Mutating a nanobody against TusC

The target was tRNA 5-methylaminomethyl-2-thiouridine synthase TusC from Planctobacterium marinum.

Target sequence: MNKNLALLLTQSPFANSAGQDALDMAMVLGTFEIPSALFFLSDAVYQLQTVNVAKTGIKDFTKSFAALPFYDIEEIYVSELDLERRDIDASGLPDFVTPLAPLALADKLAEYKQVVRF

Starting nanobody, numbered sequentially along the chain: QVQLVESGGGSVQAGGSLRLSCAASGTLSGVRALGWFRQAPGKEREGVAALSRSGRVLYYADSVKGRFTVSLDNAKNTVYLQMNSLKPEDTALYYCAAIMLLNDGGRPLPRIVYWGQGTQVTVSA

This is the structural model for those sequences.
């Protein structure tokens, strides 16, 4: 009962605005006091990398996602497998993100009543 | 700086329909989401539906899914809530809200919520 919505981010920051859309939804869910979590899977793991906005023209979502705990959203997970496949070192990730192995990730997702894919 | 004016409330029999409107004006550049809350007598305010500034639906409360539809007319900066198959438990004061995230291109500032004055919806059995 206490876990309501899992927000699944699957797309690269270079592909579309899905990261901003997920942030907007998370902000709304925090305002509504609805228990929720963010899951970074597949190419969305790149949204956790610091980027140079002036050079790439792409918003640095790391700073924006860091605000989520202030909105009472503290369950923020990333797929360890998807990091490994992309040669991304988990130790370089922001402190607010928890890497999960495939089985732990599946177990965590199963705790949520609904899943919304971005 | 953001002004929200609700309209369209009223009394209706169970099973009926109403359409609420919320006209937004003022400085809208920081608004990230628009939505509807409601508060029934003796209860805490609850979120009903929300959409992004571009009109993408972000949220419906479980109690209203399939019955309520939120939409946005960007040209008029007006948010609508179409309420069908109304039930007595939908009786509440309905508030429009604009959710602003002030951002300087990096670290977001605290969330700010602007509220309308509300419009009453009463559903009789």
């Amino acid at each position: 009962m206490n876990k309501n919505l899992a927000l699944l981010l699957t797309q690269s920051p270079f592909a579309n605005s899905a990261g901003q859309d997920a942030l907007d939804m998370a902000m709304v869910l925090g305002t509504f006091e609805i228990p929720s979590a963010l899951f970074f899977l597949s190419d969305a793991v790149y949204q956790l990398q610091t980027v140079n906005v002036a050079k790439t023209g792409i918003k640095d979502f790391t700073k924006s996602f860091a605000a989520l705990p202030f909105y009472d959203i503290e369950e923020i997970y990333v797929s360890e497998l998807d990091l490994e496949r992309r040669d991304i070192d988990a130790s370089g990730l922001p402190d607010f993100v928890t890497p999960l192995a495939p089985l732990a990730l599946a177990d965590k997702l199963a705790e949520y009543k609904q899943v919304v894919r971005f | 700086q953001v002004q929200l004016v609700e309209s369209g409330g009223g009394s209706v029999q169970a099973g009926g329909s109403l359409r609420l409107s919320c006209a937004a004006s003022g400085t809208l550049s920081g608004v990230r989401a628009l939505g509807w809350f409601r508060q029934a007598p003796g209860k805490e305010r609850e979120g009903v539906a929300a959409l992004s500034r571009s009109g993408r639906v972000l949220y419906y409360a479980d109690s209203v899914k399939g019955r309520f539809t939120v939409s946005l007319d960007n040209a008029k900066n007006t948010v609508y809530l179409q309420m069908n198959s109304l039930k007595p438990e939908d009786t509440a004061l309905y508030y429009c809200a604009a959710i602003m995230l002030l951002n300087d291109g990096g670290r977001p500032l605290p969330r700010i919520v602007y509220w309308g004055q509300g419009t009453q919806v009463t559903v009789s059995a």

All structures and binding effects here were computed rather than measured, so read them as predictions.

1. The first mutation was L58F in the binder's CDR2, where leucine lay against target D24 and M25. The variant showed essentially unchanged predicted binding, so the starting sequence remained the working design. The phenylalanine kept M25 but traded D24 for target V28. Nearby contacts shuffled too: binder A50 moved from target V28 to F32, binder A33 picked up V28, and binder R32 left target M27. The larger ring apparently fitted, but only redistributed the packing.

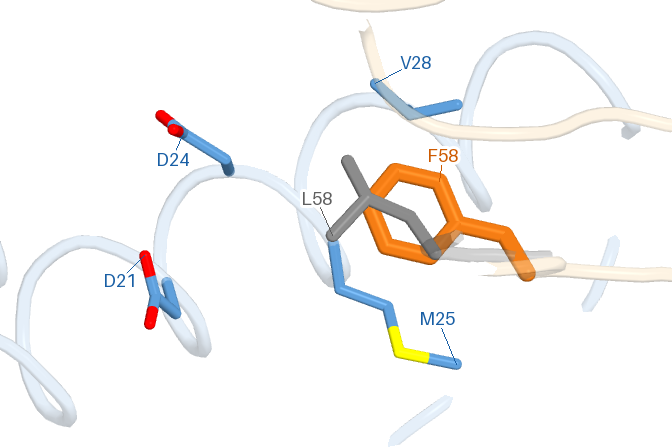
L58F with the old side chain in gray, the new one in orange, and target D21, D24, M25 and V28 in blue. In every panel, a dashed line is a polar contact in that particular model; only those that persist from model to model count as bonds in the text.

2. Next came R56L, replacing a CDR2 arginine that formed a salt bridge with target D21. This variant was predicted to bind more avidly than the working design and took its place. Leucine still rested on D21, without the charge pairing. Elsewhere, binder R32 no longer sat near the like charge of target K59, and binder D62 lost its salt bridge to target K113. Less repulsion may have helped, but with salt bridges also disappearing, the contacts did not clearly explain the gain.

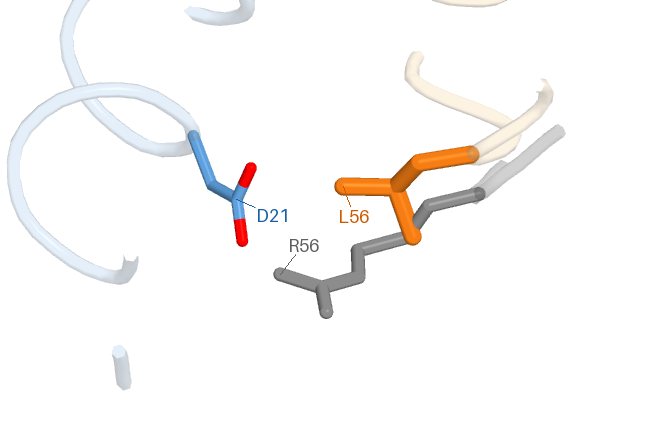
R56L beside target D21.

3. This round combined L56S, Y59G and G106S. In CDR2, L56 had touched target D21 and Y59 had covered target L29, F32 and I34, while G106 in CDR3 only grazed target K63. With these mutations present, the modelled hold loosened greatly, and none was kept. No reliable binding pose emerged. Stripping an aromatic ring from a hydrophobic patch was a plausible cause, although Y59G was never tested alone.

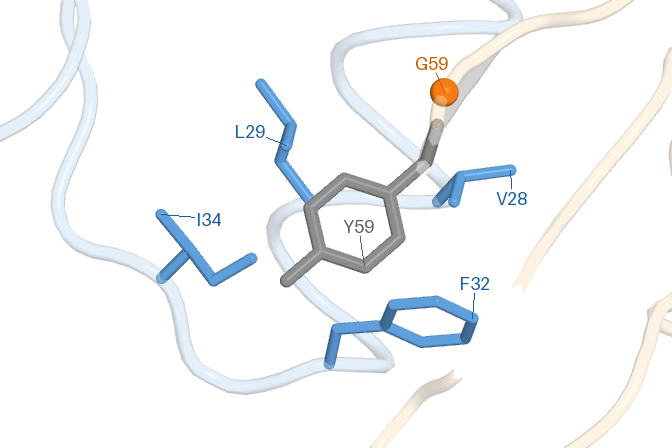
Y59G with target V28, L29, F32 and I34, the variant superimposed on the earlier design's pose.

4. S54R, L56R and V57I went into CDR2 together. S54 and V57 had no consistent contact with the target, and L56 sat against target D21. The variant showed improved predicted binding and became the working design. R54 formed salt bridges with target D21 and D24, the restored R56 paired with D21 while packing against it and target F118, and I57 stayed out of steady contact. Binder S52 also reached D24, and the backbone of binder M100 hydrogen-bonded to target Y71, though binder L101 lost its packing on Y71 and binder R111 left target T31. Two arginines probably suited this acidic stretch of helix, but no single mutation could be credited.

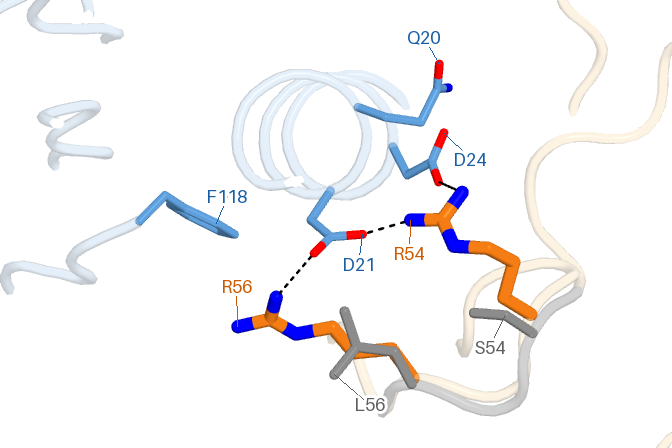
L56R and S54R with target Q20, D21, D24 and F118.

5. The next set was R56Y, G106E and P108E. R56 had engaged target D21 and F118, G106 had skimmed target K63, and P108 in CDR3 had nestled against target A66, A67 and F70. The variant was expected to bind far less avidly than the working design and was dropped. Y56 preserved the packing but not the salt bridge, E106 hardly reached K63, and E108 found no lasting partner. Binder S52 also lost target D24, and binder R111 lost a salt bridge to target D72. Both the missing positive charge and a carboxylate beside a nonpolar patch could have contributed.

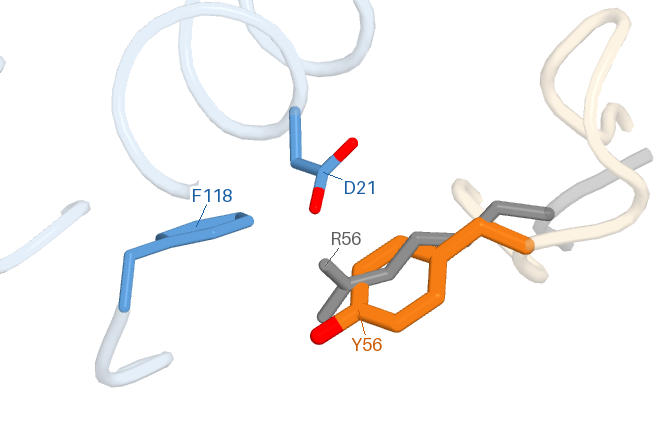
R56Y next to target D21 and F118.

6. A33V in CDR1 was paired with L101T in CDR3. The alanine had just brushed target V28, and the leucine had leaned on target M27. With both mutations in place, the computed hold weakened sharply, so the working design stood. The variant could not be placed on the target with confidence, and this round alone could not separate the two effects.

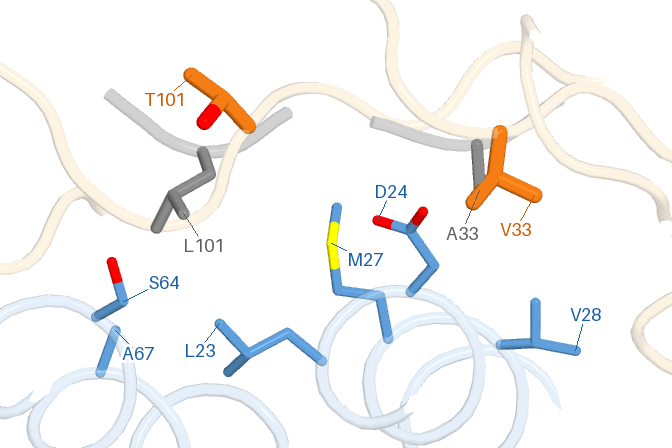
L101T and A33V with target L23, D24, M27, V28, S64 and A67.

7. L101T was then tried by itself, again replacing the leucine against target M27. The variant showed greatly reduced predicted binding and was set aside. Threonine made only glancing contact with target M27 and Y71, while binder R32 gained a hydrogen bond to target Q20. The shorter, more polar side chain probably could not cover the hydrophobic surface that leucine had.

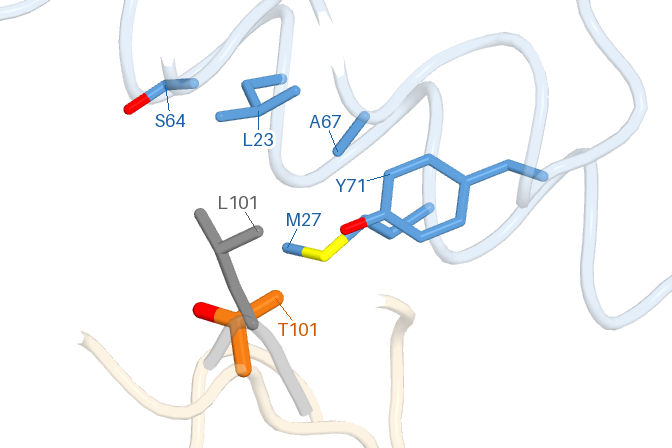
L101T among target L23, M27, S64, A67 and Y71.

8. M100A shortened a CDR3 residue whose backbone hydrogen-bonded to target Y71. The variant was predicted to bind much less avidly than the working design, and methionine stayed. There was no dependable pose to inspect. Alanine has the same backbone groups, so that contact did not explain the result. The methionine side chain may instead have supported the shape of the loop.

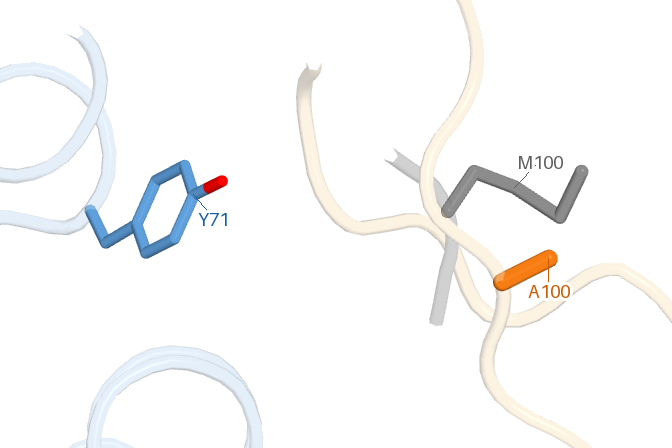
M100A beside target Y71.

9. A33V was next tested alone, at the CDR1 alanine that lightly touched target V28. With valine present, the predicted hold loosened severely, and the mutation was discarded. No convincing pose was found. The alanine may have occupied a space too tight for a β-branched side chain, either against the target or within the nanobody. Each mutation from round 6 had now been damaging in the models on its own.

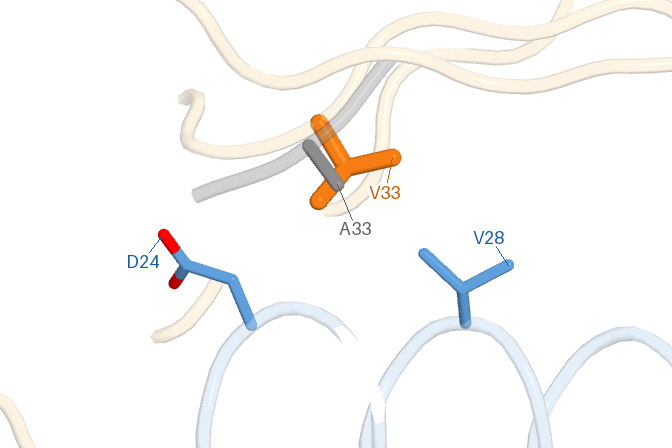
A33V near target D24 and V28.

10. A50H changed a CDR2 alanine tucked against target V28 and F32. The variant showed much weaker computed binding and was not carried forward. The nanobody adopted a different pose, in which the histidine had no stable target contact. A bulky, polar ring probably could not fit where a methyl group had met this hydrophobic surface.

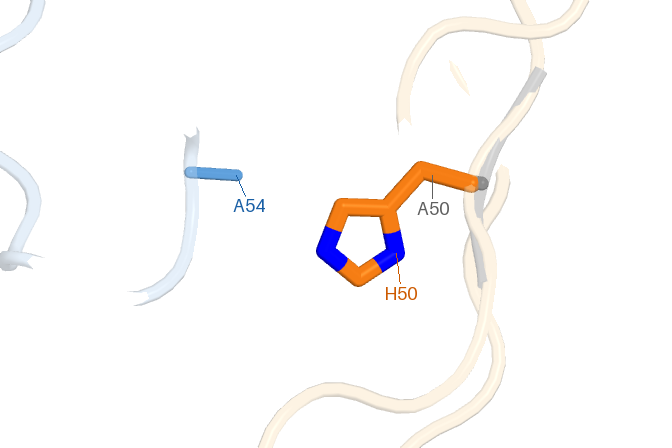
A50H with target A54, the old binder superimposed on the new pose.

11. S52K put lysine in place of the CDR2 serine that lay against target D24. The variant was expected to bind far less avidly than the working design, so serine was retained. The models gave no trustworthy pose. Although lysine could in principle pair with aspartate, it may have lacked room here, or added too much positive charge near binder R54 and R56.

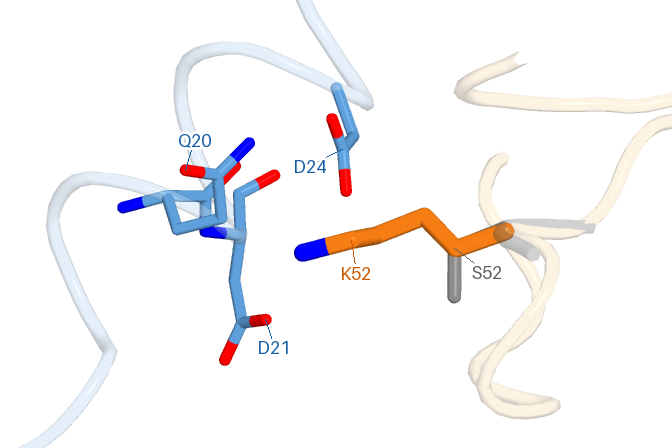
S52K with target Q20, D21 and D24, the variant overlaid on the earlier design's pose.

12. P110G and R111K changed adjacent CDR3 residues. The proline had grazed target F70, while the arginine had packed against target F70 and Y71 and formed a salt bridge with target D72. With the pair present, the predicted hold tightened, and this became the working design. G110 lightly touched F70 and Y71, and K111 kept the aromatic packing without the salt bridge. The backbone of binder I112 gained a hydrogen bond to Y71, binder L101 reached target S64, and binder R32 settled against target D24 as binder R54 lost its bridge there. A more flexible loop may have seated better around Y71, but neither mutation was tested separately.

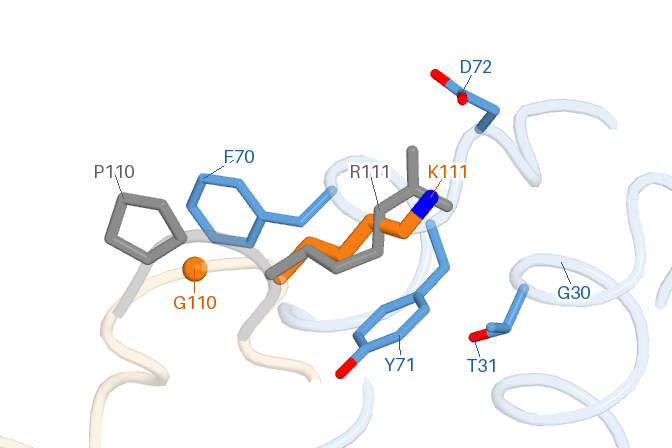
R111K and P110G with target G30, T31, F70, Y71 and D72.

13. A33V was applied to the updated working design, where the alanine still made only faint contact with target V28. The variant showed sharply reduced predicted binding and was rejected. Once more there was no reliable pose, which suggested that the CDR3 changes had not made room for valine.

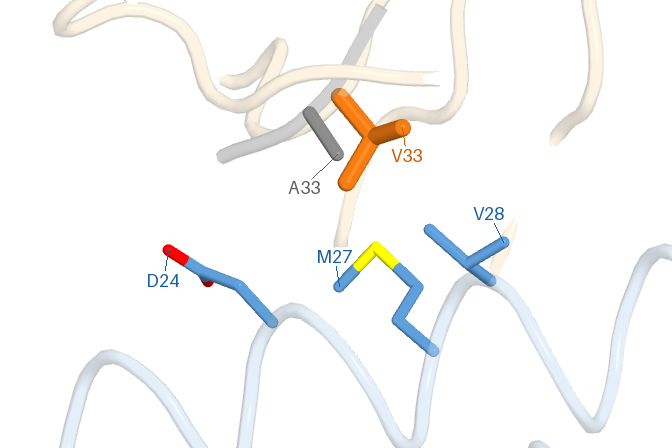
A33V alongside target D24, M27 and V28.

14. L101T was also repeated, with the leucine now resting on target M27 and S64. The variant was computed to bind much less avidly than the working design, and leucine stayed. This time threonine hydrogen-bonded to target Y71, and binder R54 regained its salt bridge to target D24. However, binder I112 lost its backbone bond to Y71, binder V113 came off target T31, and binder R32 lost its packing on D24. The new polar contacts apparently could not make up for the leucine and the fit around it.

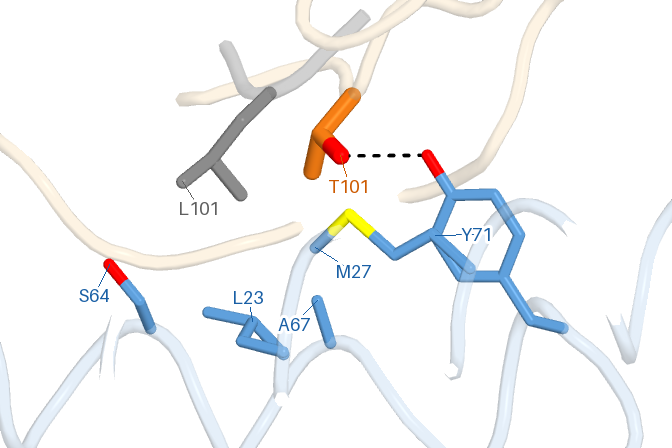
L101T shown with target L23, M27, S64, A67 and Y71.

15. L102V altered a CDR3 leucine that had no persistent contact with the target. With valine present, the modelled hold stayed about the same, and the working design was left as it was. Valine made no steady contact either, which probably explained why this conservative swap mattered so little.

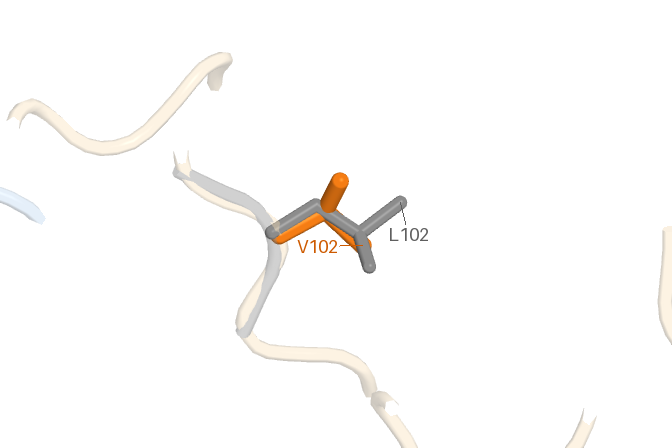
L102V, with no target residue near enough to be drawn.

The best design overall came from round 12. It had a confidently modelled interface and was predicted to bind far better than the starting nanobody. It carried S54R, V57I, P110G and R111K, with position 56 back at its original arginine.

Final sequence: QVQLVESGGGSVQAGGSLRLSCAASGTLSGVRALGWFRQAPGKEREGVAALSRRGRILYYADSVKGRFTVSLDNAKNTVYLQMNSLKPEDTALYYCAAIMLLNDGGRPLGKIVYWGQGTQVTVSA

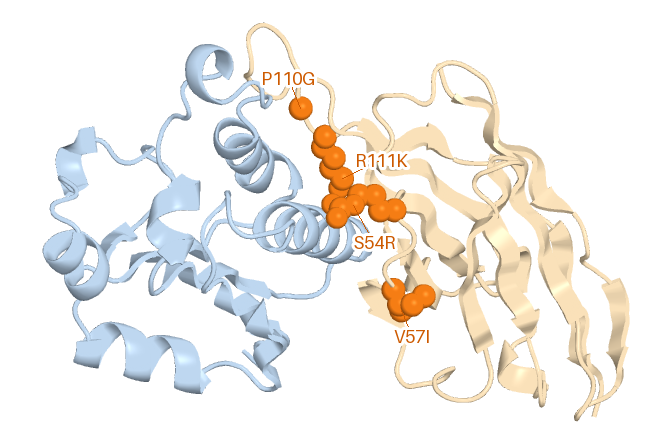
The whole final complex, with the target in pale blue, the binder in pale orange, and side chains that differ from the start as orange spheres.

The predictions favored a binder that covered the target's hydrophobic stretch from M25 to I34 with nonpolar and aromatic side chains. Binder L58 met target M25, Y59 covered target L29, F32 and I34, and L101 lay on target M27. Binder F37, A50, I99, V113 and W115 shared the surface formed by target V28, T31 and F32. Beside that patch, the target's acidic D21 and D24 were matched by binder R56 and R32, respectively. R54 arrived in a favorable combination, although the earlier gain with L56 showed that a salt bridge at 56 was not essential. On the target's other contacting helix, the favored CDR3 set P108 against target S64, A66 and A67, and followed G110 with a lysine lying along target F70 and Y71. The backbones of binder M100 and I112 both hydrogen-bonded to Y71.

The models also favored keeping binder A33, A50 and S52 small, and M100 and L101 large and hydrophobic. They argued against valine at 33, histidine at 50, lysine at 52, alanine at 100 and threonine at 101. Glycine at 59 and glutamate at 108 were suspect too, though each appeared only alongside other mutations. Phenylalanine at 58 and valine at 102 were tolerated without predicted benefit.